Interviewer: The target is an MxaD family protein.

Target sequence: MVELTVIRNISASIDTVWAVLDDYGNLSWIPGADNVEVIGEGVGMTRRLHMPGLDSPIDETLTAKDIAAKTFSYTIPKNAVIPFDDYNATVSVTGDGGSATVNWYCSFDQGDVPEADAKSMIEGSYTMMLDALADKLEA

Starting minibinder sequence: DEEELKELVKSLFFFASIGGLLFFRADFGKEFEEFRKAALEAVKNPDKKSYENLMKHYDKFMKKYKEKQ

Folding the sequences together gives this model.
Amino acid sequence: MVELTVIRNISASIDTVWAVLDDYGNLSWIPGADNVEVIGEGVGMTRRLHMPGLDSPIDETLTAKDIAAKTFSYTIPKNAVIPFDDYNATVSVTGDGGSATVNWYCSFDQGDVPEADAKSMIEGSYTMMLDALADKLEA
Amino acid sequence: DEEELKELVKSLFFFASIGGLLFFRADFGKEFEEFRKAALEAVKNPDKKSYENLMKHYDKFMKKYKEKQ
């Protein structure tokens, strides 16, 4: 099992950052995230991601949300494309005085993939997406 | 044409950003990282050269990925 966390400080208010992330099915803050299906509402809802060149979509299912604490958790159900099991992630927003800190935590069973490789690849994805979020909100 | 190419580049950027969740195997991690870097460059400096470089690295990565399936 692997655990990792990426932390990104964004020069925008907690409420501004949370409002974007709270809208779970809306990934428009990431360039090119136009092909996202939304299935259901509230806890249990799924955002279904379609990728160029892949036949199978990736489902991300919301498992918990606490609006007062500004946190939510989600899973990626097992499928033929994902090389890991038991992926669980938690996103939270904290901050002070007009800046916000996004904490993106996950855990998963990496199987036979070396831990350092799995961490590096997922940290890269989280960083790339959080940089896009910051670019949108700090403009 | 130009607008279709811009939309394709954005779609490949999304693929590159999510792809760490899909492609964290050593067999093609290098090709994926090169593709991810090209996607970042294409968004930062959108021009014909950066778009062509992105397409080149996407094709290279996808070829390697499909060989390993």

All structures and binding effects discussed here are computed, not measured.

The first trial is F14Y, in the binder's first helix. What happens?

Designer: Predicted affinity falls, so the starting design stays. Binder Phe14 lies against target Ile30, Gly32, Ala33, Leu49 and Met51. Tyrosine gives up Ile30 and Leu49 for target Pro52, and the binder shifts, losing contacts elsewhere. The added hydroxyl probably suits this greasy patch poorly.

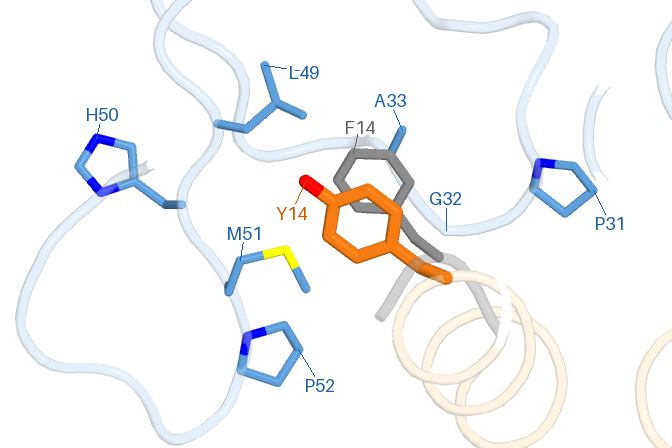
F14Y, with the old side chain gray, the new one orange and target residues blue, including Gly32, Ala33, Leu49, Met51 and Pro52. Here and below, any dashes link polar atoms that lie close in one sampled model; the discussion ignores those that don't recur across predictions.

Interviewer: What about its neighbour, with F13M?

Designer: That is predicted to bind worse and is dropped. Binder Phe13 rests on target Pro31 and Met128, whereas methionine only grazes target Leu54 in a different pose. The flat ring may help set the binder's orientation.

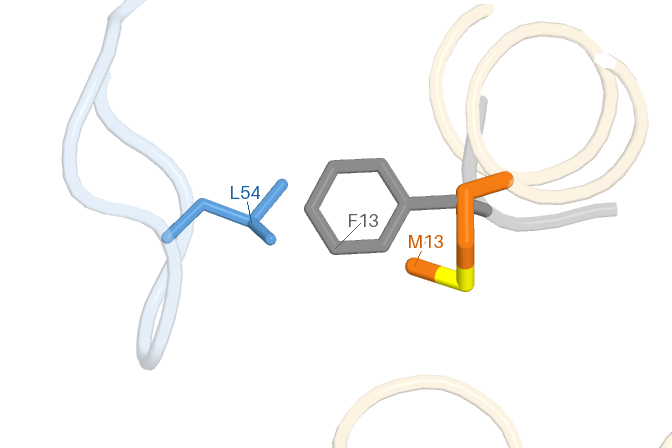
F13M near target Leu54, with the two binders superimposed.

Interviewer: And F14W together with E33W, in the second helix?

Designer: Predicted affinity is about unchanged, so neither is kept. Binder Trp14 meets the same target residues as phenylalanine. Binder Trp33 keeps glutamate's contact with target Met121 and adds Ser120 and Gly124. Elsewhere contacts come and go, with binder Leu12 and Phe15 both leaving target Pro52. Gains and losses may cancel.

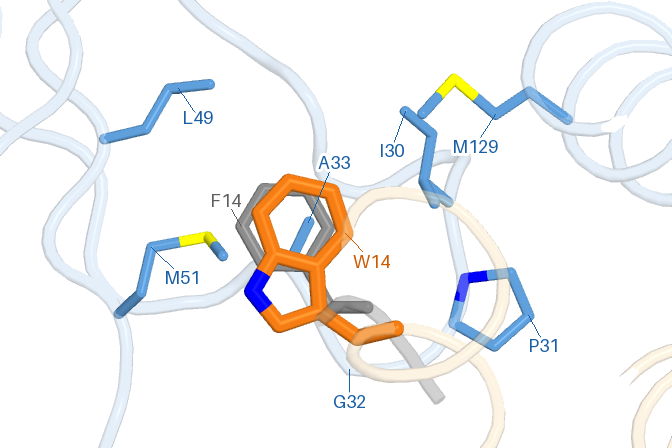
F14W among target Ile30, Gly32, Ala33, Leu49 and Met51.

Interviewer: How does L22K, at the end of the first helix, fare?

Designer: Predicted affinity falls sharply, and leucine stays. Binder Leu22 nestles against target Ile58, Val81 and Ile82. The lysine variant cannot be placed reliably, but burying a charge among those hydrocarbon side chains would likely be costly.

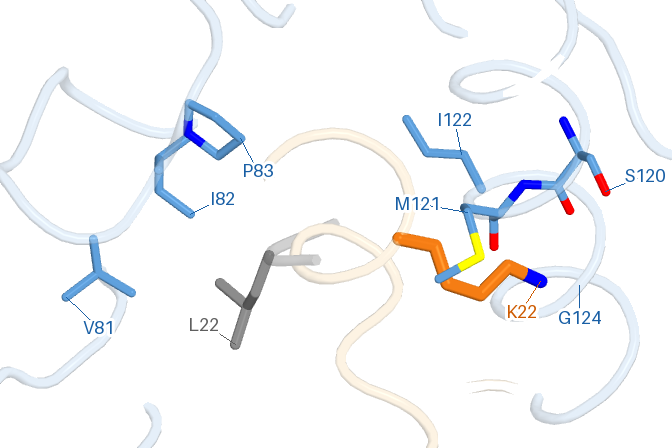
L22K overlaid on the earlier pose, with target Val81, Ile82, Pro83 and Met121.

Interviewer: What does L21W do, one position earlier?

Designer: The modelled interaction gets weaker, so it is discarded. Binder Leu21 fits against target Tyr87 and Ile122. Tryptophan merely brushes target Ser125, with the binder sitting differently, which suggests the double ring is too bulky for leucine's place.

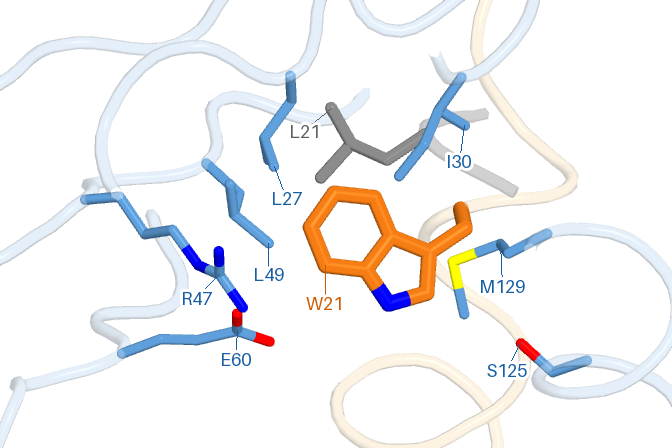
L21W with the binders superimposed, near target Ile30, Leu49, Ser125 and Met129.

Interviewer: And R36L, in the second helix?

Designer: It is predicted to weaken binding, and arginine stays. Binder Arg36 hydrogen-bonds to target Ser125 and the backbone of Met121, while lying along Gly124 and Met128. Leucine's side chain cannot form such bonds. It finds no lasting contact, and the pose changes.

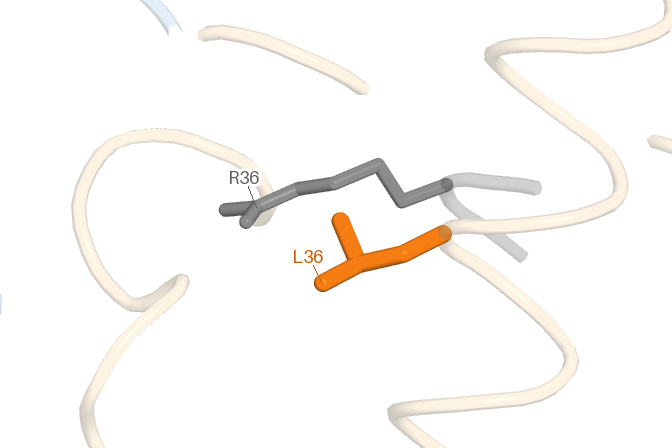
R36L with the binders superimposed and no target residue near enough to draw.

Interviewer: What about F24M, in the loop after the first helix?

Designer: Predicted affinity rises, making this the best design so far. Like phenylalanine, binder Met24 touches target Pro83, Phe84, Phe108, Val113, Ala118, Met121 and Ile122. Nearby, binder Leu21 gains target Ile76 and Phe84, though some contacts go, including the bond from binder Arg36 to target Ser125. A flexible side chain may fill this hydrophobic pocket while letting its neighbours settle closer.

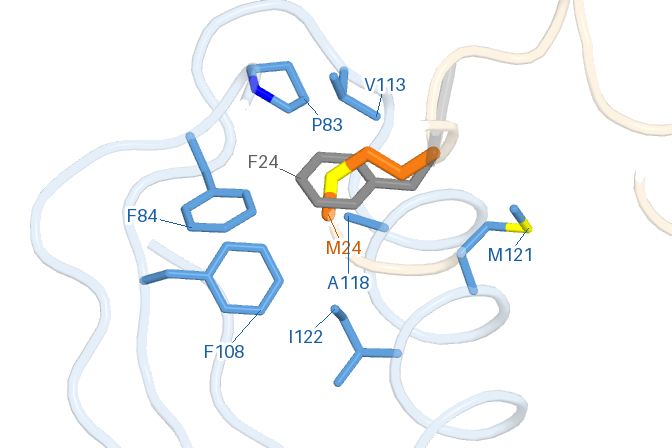
F24M among target Pro83, Phe84, Phe108, Val113, Ala118, Met121 and Ile122.

Interviewer: With Met24 carried forward, what does F15L do in the first helix?

Designer: The modelled interaction gets stronger, and the edit is kept. Binder Leu15 retains phenylalanine's contacts with target Met51 and Pro52 but releases Leu54, and binder Arg36 regains its bond to target Ser125. The smaller hydrophobic side chain perhaps seats the helix more comfortably against this target loop.

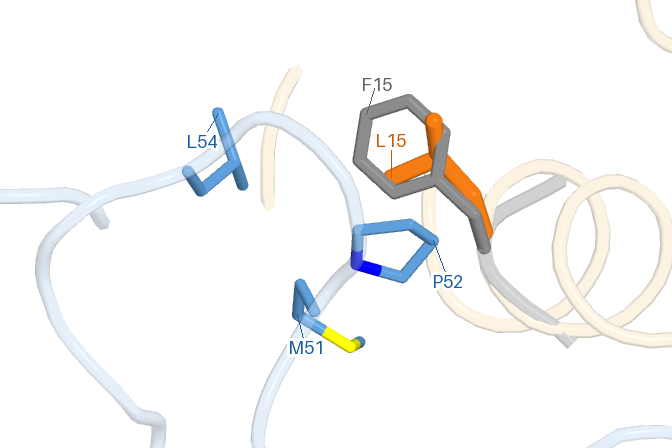
F15L beside target Met51, Pro52 and Leu54.

Interviewer: And A16F, next along the helix?

Designer: It is predicted to bind far worse and is rejected. Binder Ala16 only skims target Met128. Phenylalanine makes no stable contact and the binder adopts another pose, so there may be no room for a ring in the original arrangement.

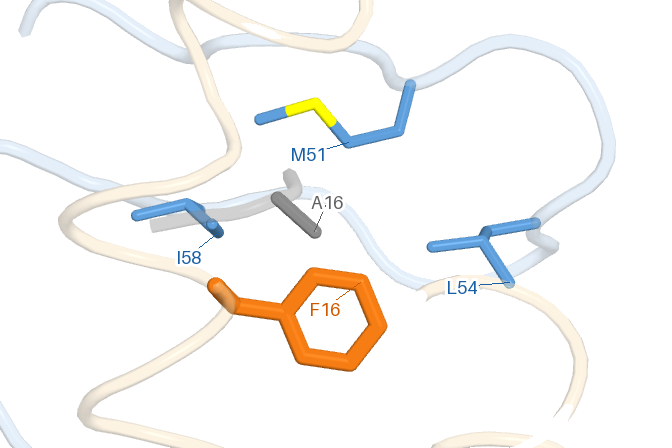
A16F with the binders superimposed, near target Met51, Leu54 and Ile58.

Interviewer: What comes of pairing I18F in the first helix with Y65R in the third?

Designer: Predicted affinity decreases greatly, and both are dropped. Binder Phe18 keeps isoleucine's contacts with target Leu49 and Met51 and adds Met129, but binder Arg65 hardly reaches target Leu54, where tyrosine rests. Binder Leu15, Leu22 and Leu40 also lose contacts. Either crowding by the new ring or loss of the tyrosine could be responsible.

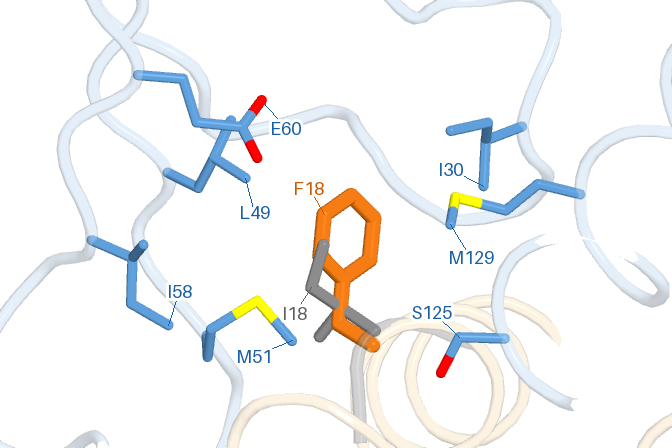
I18F near target Leu49, Met51 and Met129.

Interviewer: Back at binder position 14, how does F14I do?

Designer: Predicted affinity decreases, so phenylalanine stays. The pose changes, and isoleucine lands on target Ile82 and Phe84, away from the patch around Ile30 and Leu49. Taken with the tyrosine and tryptophan variants, this suggests the patch prefers an aromatic ring without a hydroxyl.

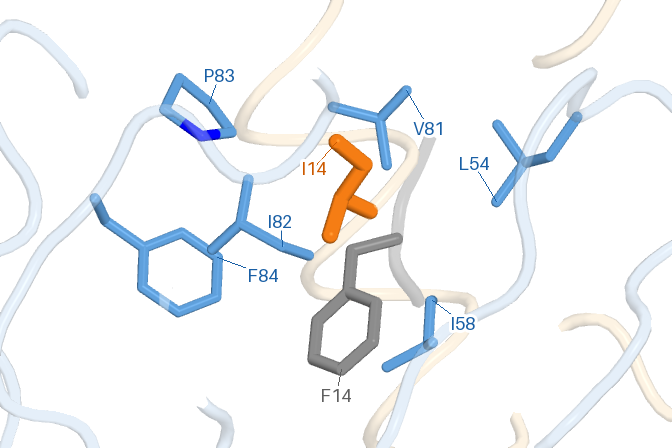
F14I with the binders superimposed, near target Val81, Ile82 and Phe84.

Interviewer: What about F23H, in the binder's loop?

Designer: The modelled interaction gets much weaker, and the edit is discarded. Binder Phe23 has only glancing contact with target Leu54 and Met121, and the histidine variant has no dependable placement. The contacts do not explain so large an effect.

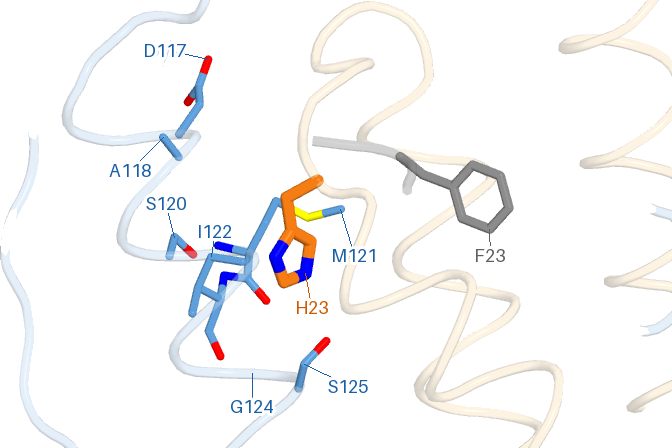
F23H overlaid on the earlier pose, with target Asp117, Met121 and Ser125.

Interviewer: And F23A at the same position?

Designer: This too is predicted to bind far worse, so Phe23 stays. Alanine just brushes target Met121. Binder Leu22 loses target Ile58, binder Met24 loses target Pro83, and the salt bridge from binder Arg25 to target Asp112 breaks. A large nonpolar ring may brace the loop in a way neither alanine nor histidine can.

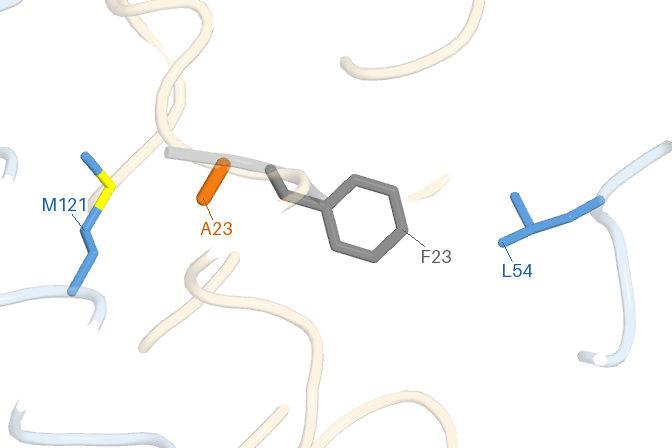
F23A with target Leu54 and Met121.

Interviewer: How do F13W and G20L fare together in the first helix?

Designer: They are predicted to weaken binding, and neither is kept. In a changed pose, binder residue 13 moves from target Pro31 and Met128 to Met51, Leu54 and Ile58. Binder Leu20 preserves glycine's backbone hydrogen bond to target Ser125 and also presses against Ser125 and Met128. Added bulk at either position might displace the helix.

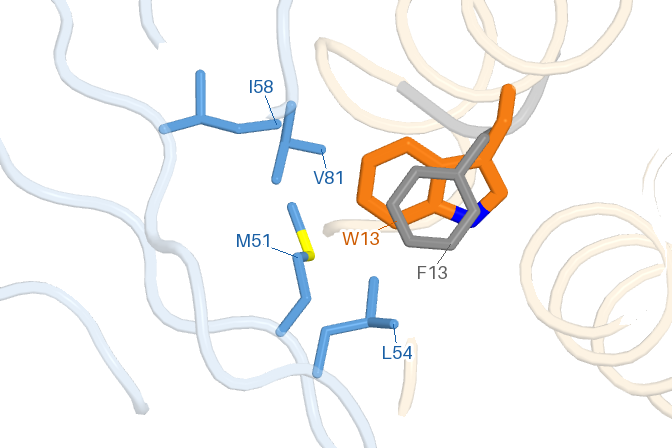
F13W with the binders superimposed, near target Met51, Leu54, Ile58 and Val81.

Interviewer: What about S17A in the first helix with A26P at the start of the second?

Designer: Predicted affinity increases, and both join the best design so far. Binder Ala17 keeps serine's backbone hydrogen bond to target Ser125 and its contact with Met128. Binder Pro26 rests against target Pro114 and Asp117, where alanine only grazes Asp117. Alanine favors helices and proline often suits a helix's first turn, so either edit could contribute.

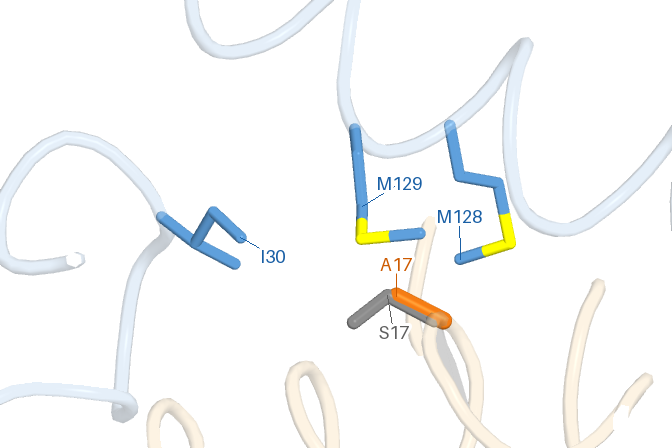
S17A near target Ile30, Met128 and Met129.

Interviewer: What does A16G do?

Designer: Predicted affinity falls steeply, and alanine stays. The variant has no reliable pose, which the faint contact between binder Ala16 and target Met128 hardly explains. Glycine tends to loosen helices. Since phenylalanine also fares badly, this position seems to need a residue both small and helix-forming.

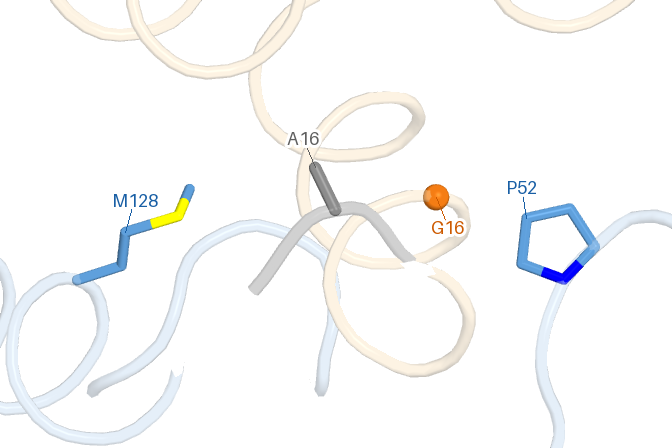
A16G overlaid on the earlier pose, with target Pro52 and Met128.

Interviewer: And M24F, restoring the original loop residue?

Designer: The modelled interaction gets weaker, so methionine stays. Phenylalanine now misses target Phe108 and Ile122. Binder Leu21 loses target Ile76, and binder Arg25 loses both target Val113 and the salt bridge to Asp112. This supports the idea that the pocket accommodates a flexible chain better than a rigid ring.

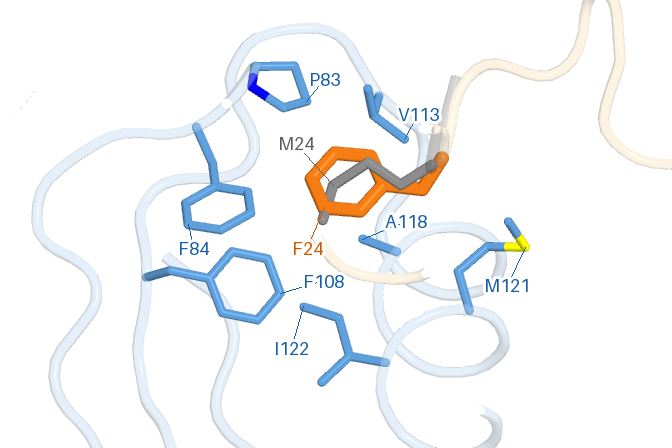
M24F among target Pro83, Phe84, Phe108, Val113 and Ile122.

Interviewer: What happens when F23A is combined with R36M?

Designer: The pair is predicted to bind much worse and is dropped. Binder Ala23 has no persistent target contact. Binder Met36 still lies along target Gly124 and Met128, but touches Ser125 without arginine's hydrogen bond. Binder Gly20 loses its bond to that serine too, and binder Leu21 and Met24 shed contacts. F23A alone is already very damaging, so the share due to R36M is unclear.

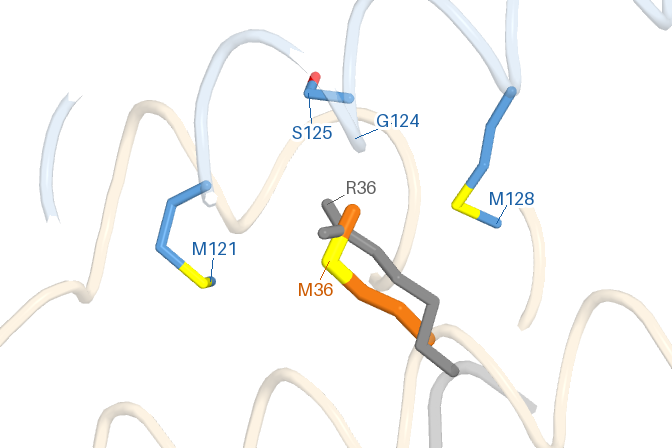
R36M beside target Met121, Gly124, Ser125 and Met128.

Interviewer: Which design is best overall?

Designer: The one carrying F15L, S17A, F24M and A26P. It is predicted to bind far better than the start, with a confidently modelled interface.

Final sequence: DEEELKELVKSLFFLAAIGGLLFMRPDFGKEFEEFRKAALEAVKNPDKKSYENLMKHYDKFMKKYKEKQ

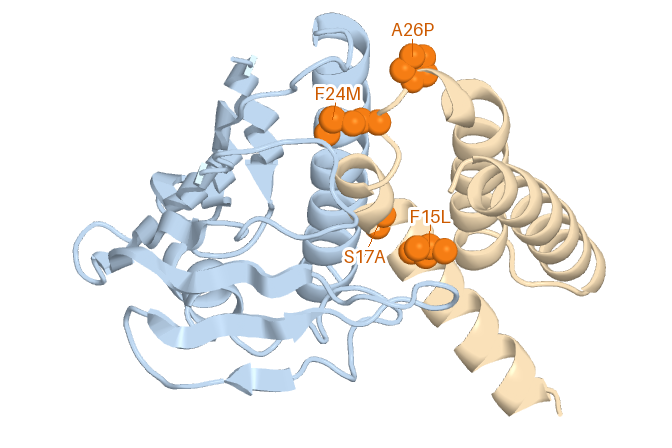
The final complex, with the target pale blue, the binder pale orange and the side chains changed by F15L, S17A, F24M and A26P as orange spheres.

Interviewer: What does this target want from a binder?

Designer: The predictions favor a closely fitted hydrophobic first helix. That means binder Phe13 against target Pro31 and Met128, an aromatic ring at 14 against target Ile30 and Leu49, and aliphatic side chains at binder positions 15, 18, 21 and 22. In the binder's loop, they favor phenylalanine at 23, probably as a brace, and methionine at 24 for the pocket around target Phe84 and Phe108.

Polar links accompany this core. Binder Arg36 and the backbone at 17 and 20 bond to target Ser125, and binder Arg25 pairs with target Asp112. Binder Ala17 and Pro26 are favored as a pair.

On the binder, the predictions argue against lysine at 22, tryptophan at 21, tyrosine or isoleucine at 14, either a ring or glycine at 16, and giving up Phe13, Phe23 or Arg36.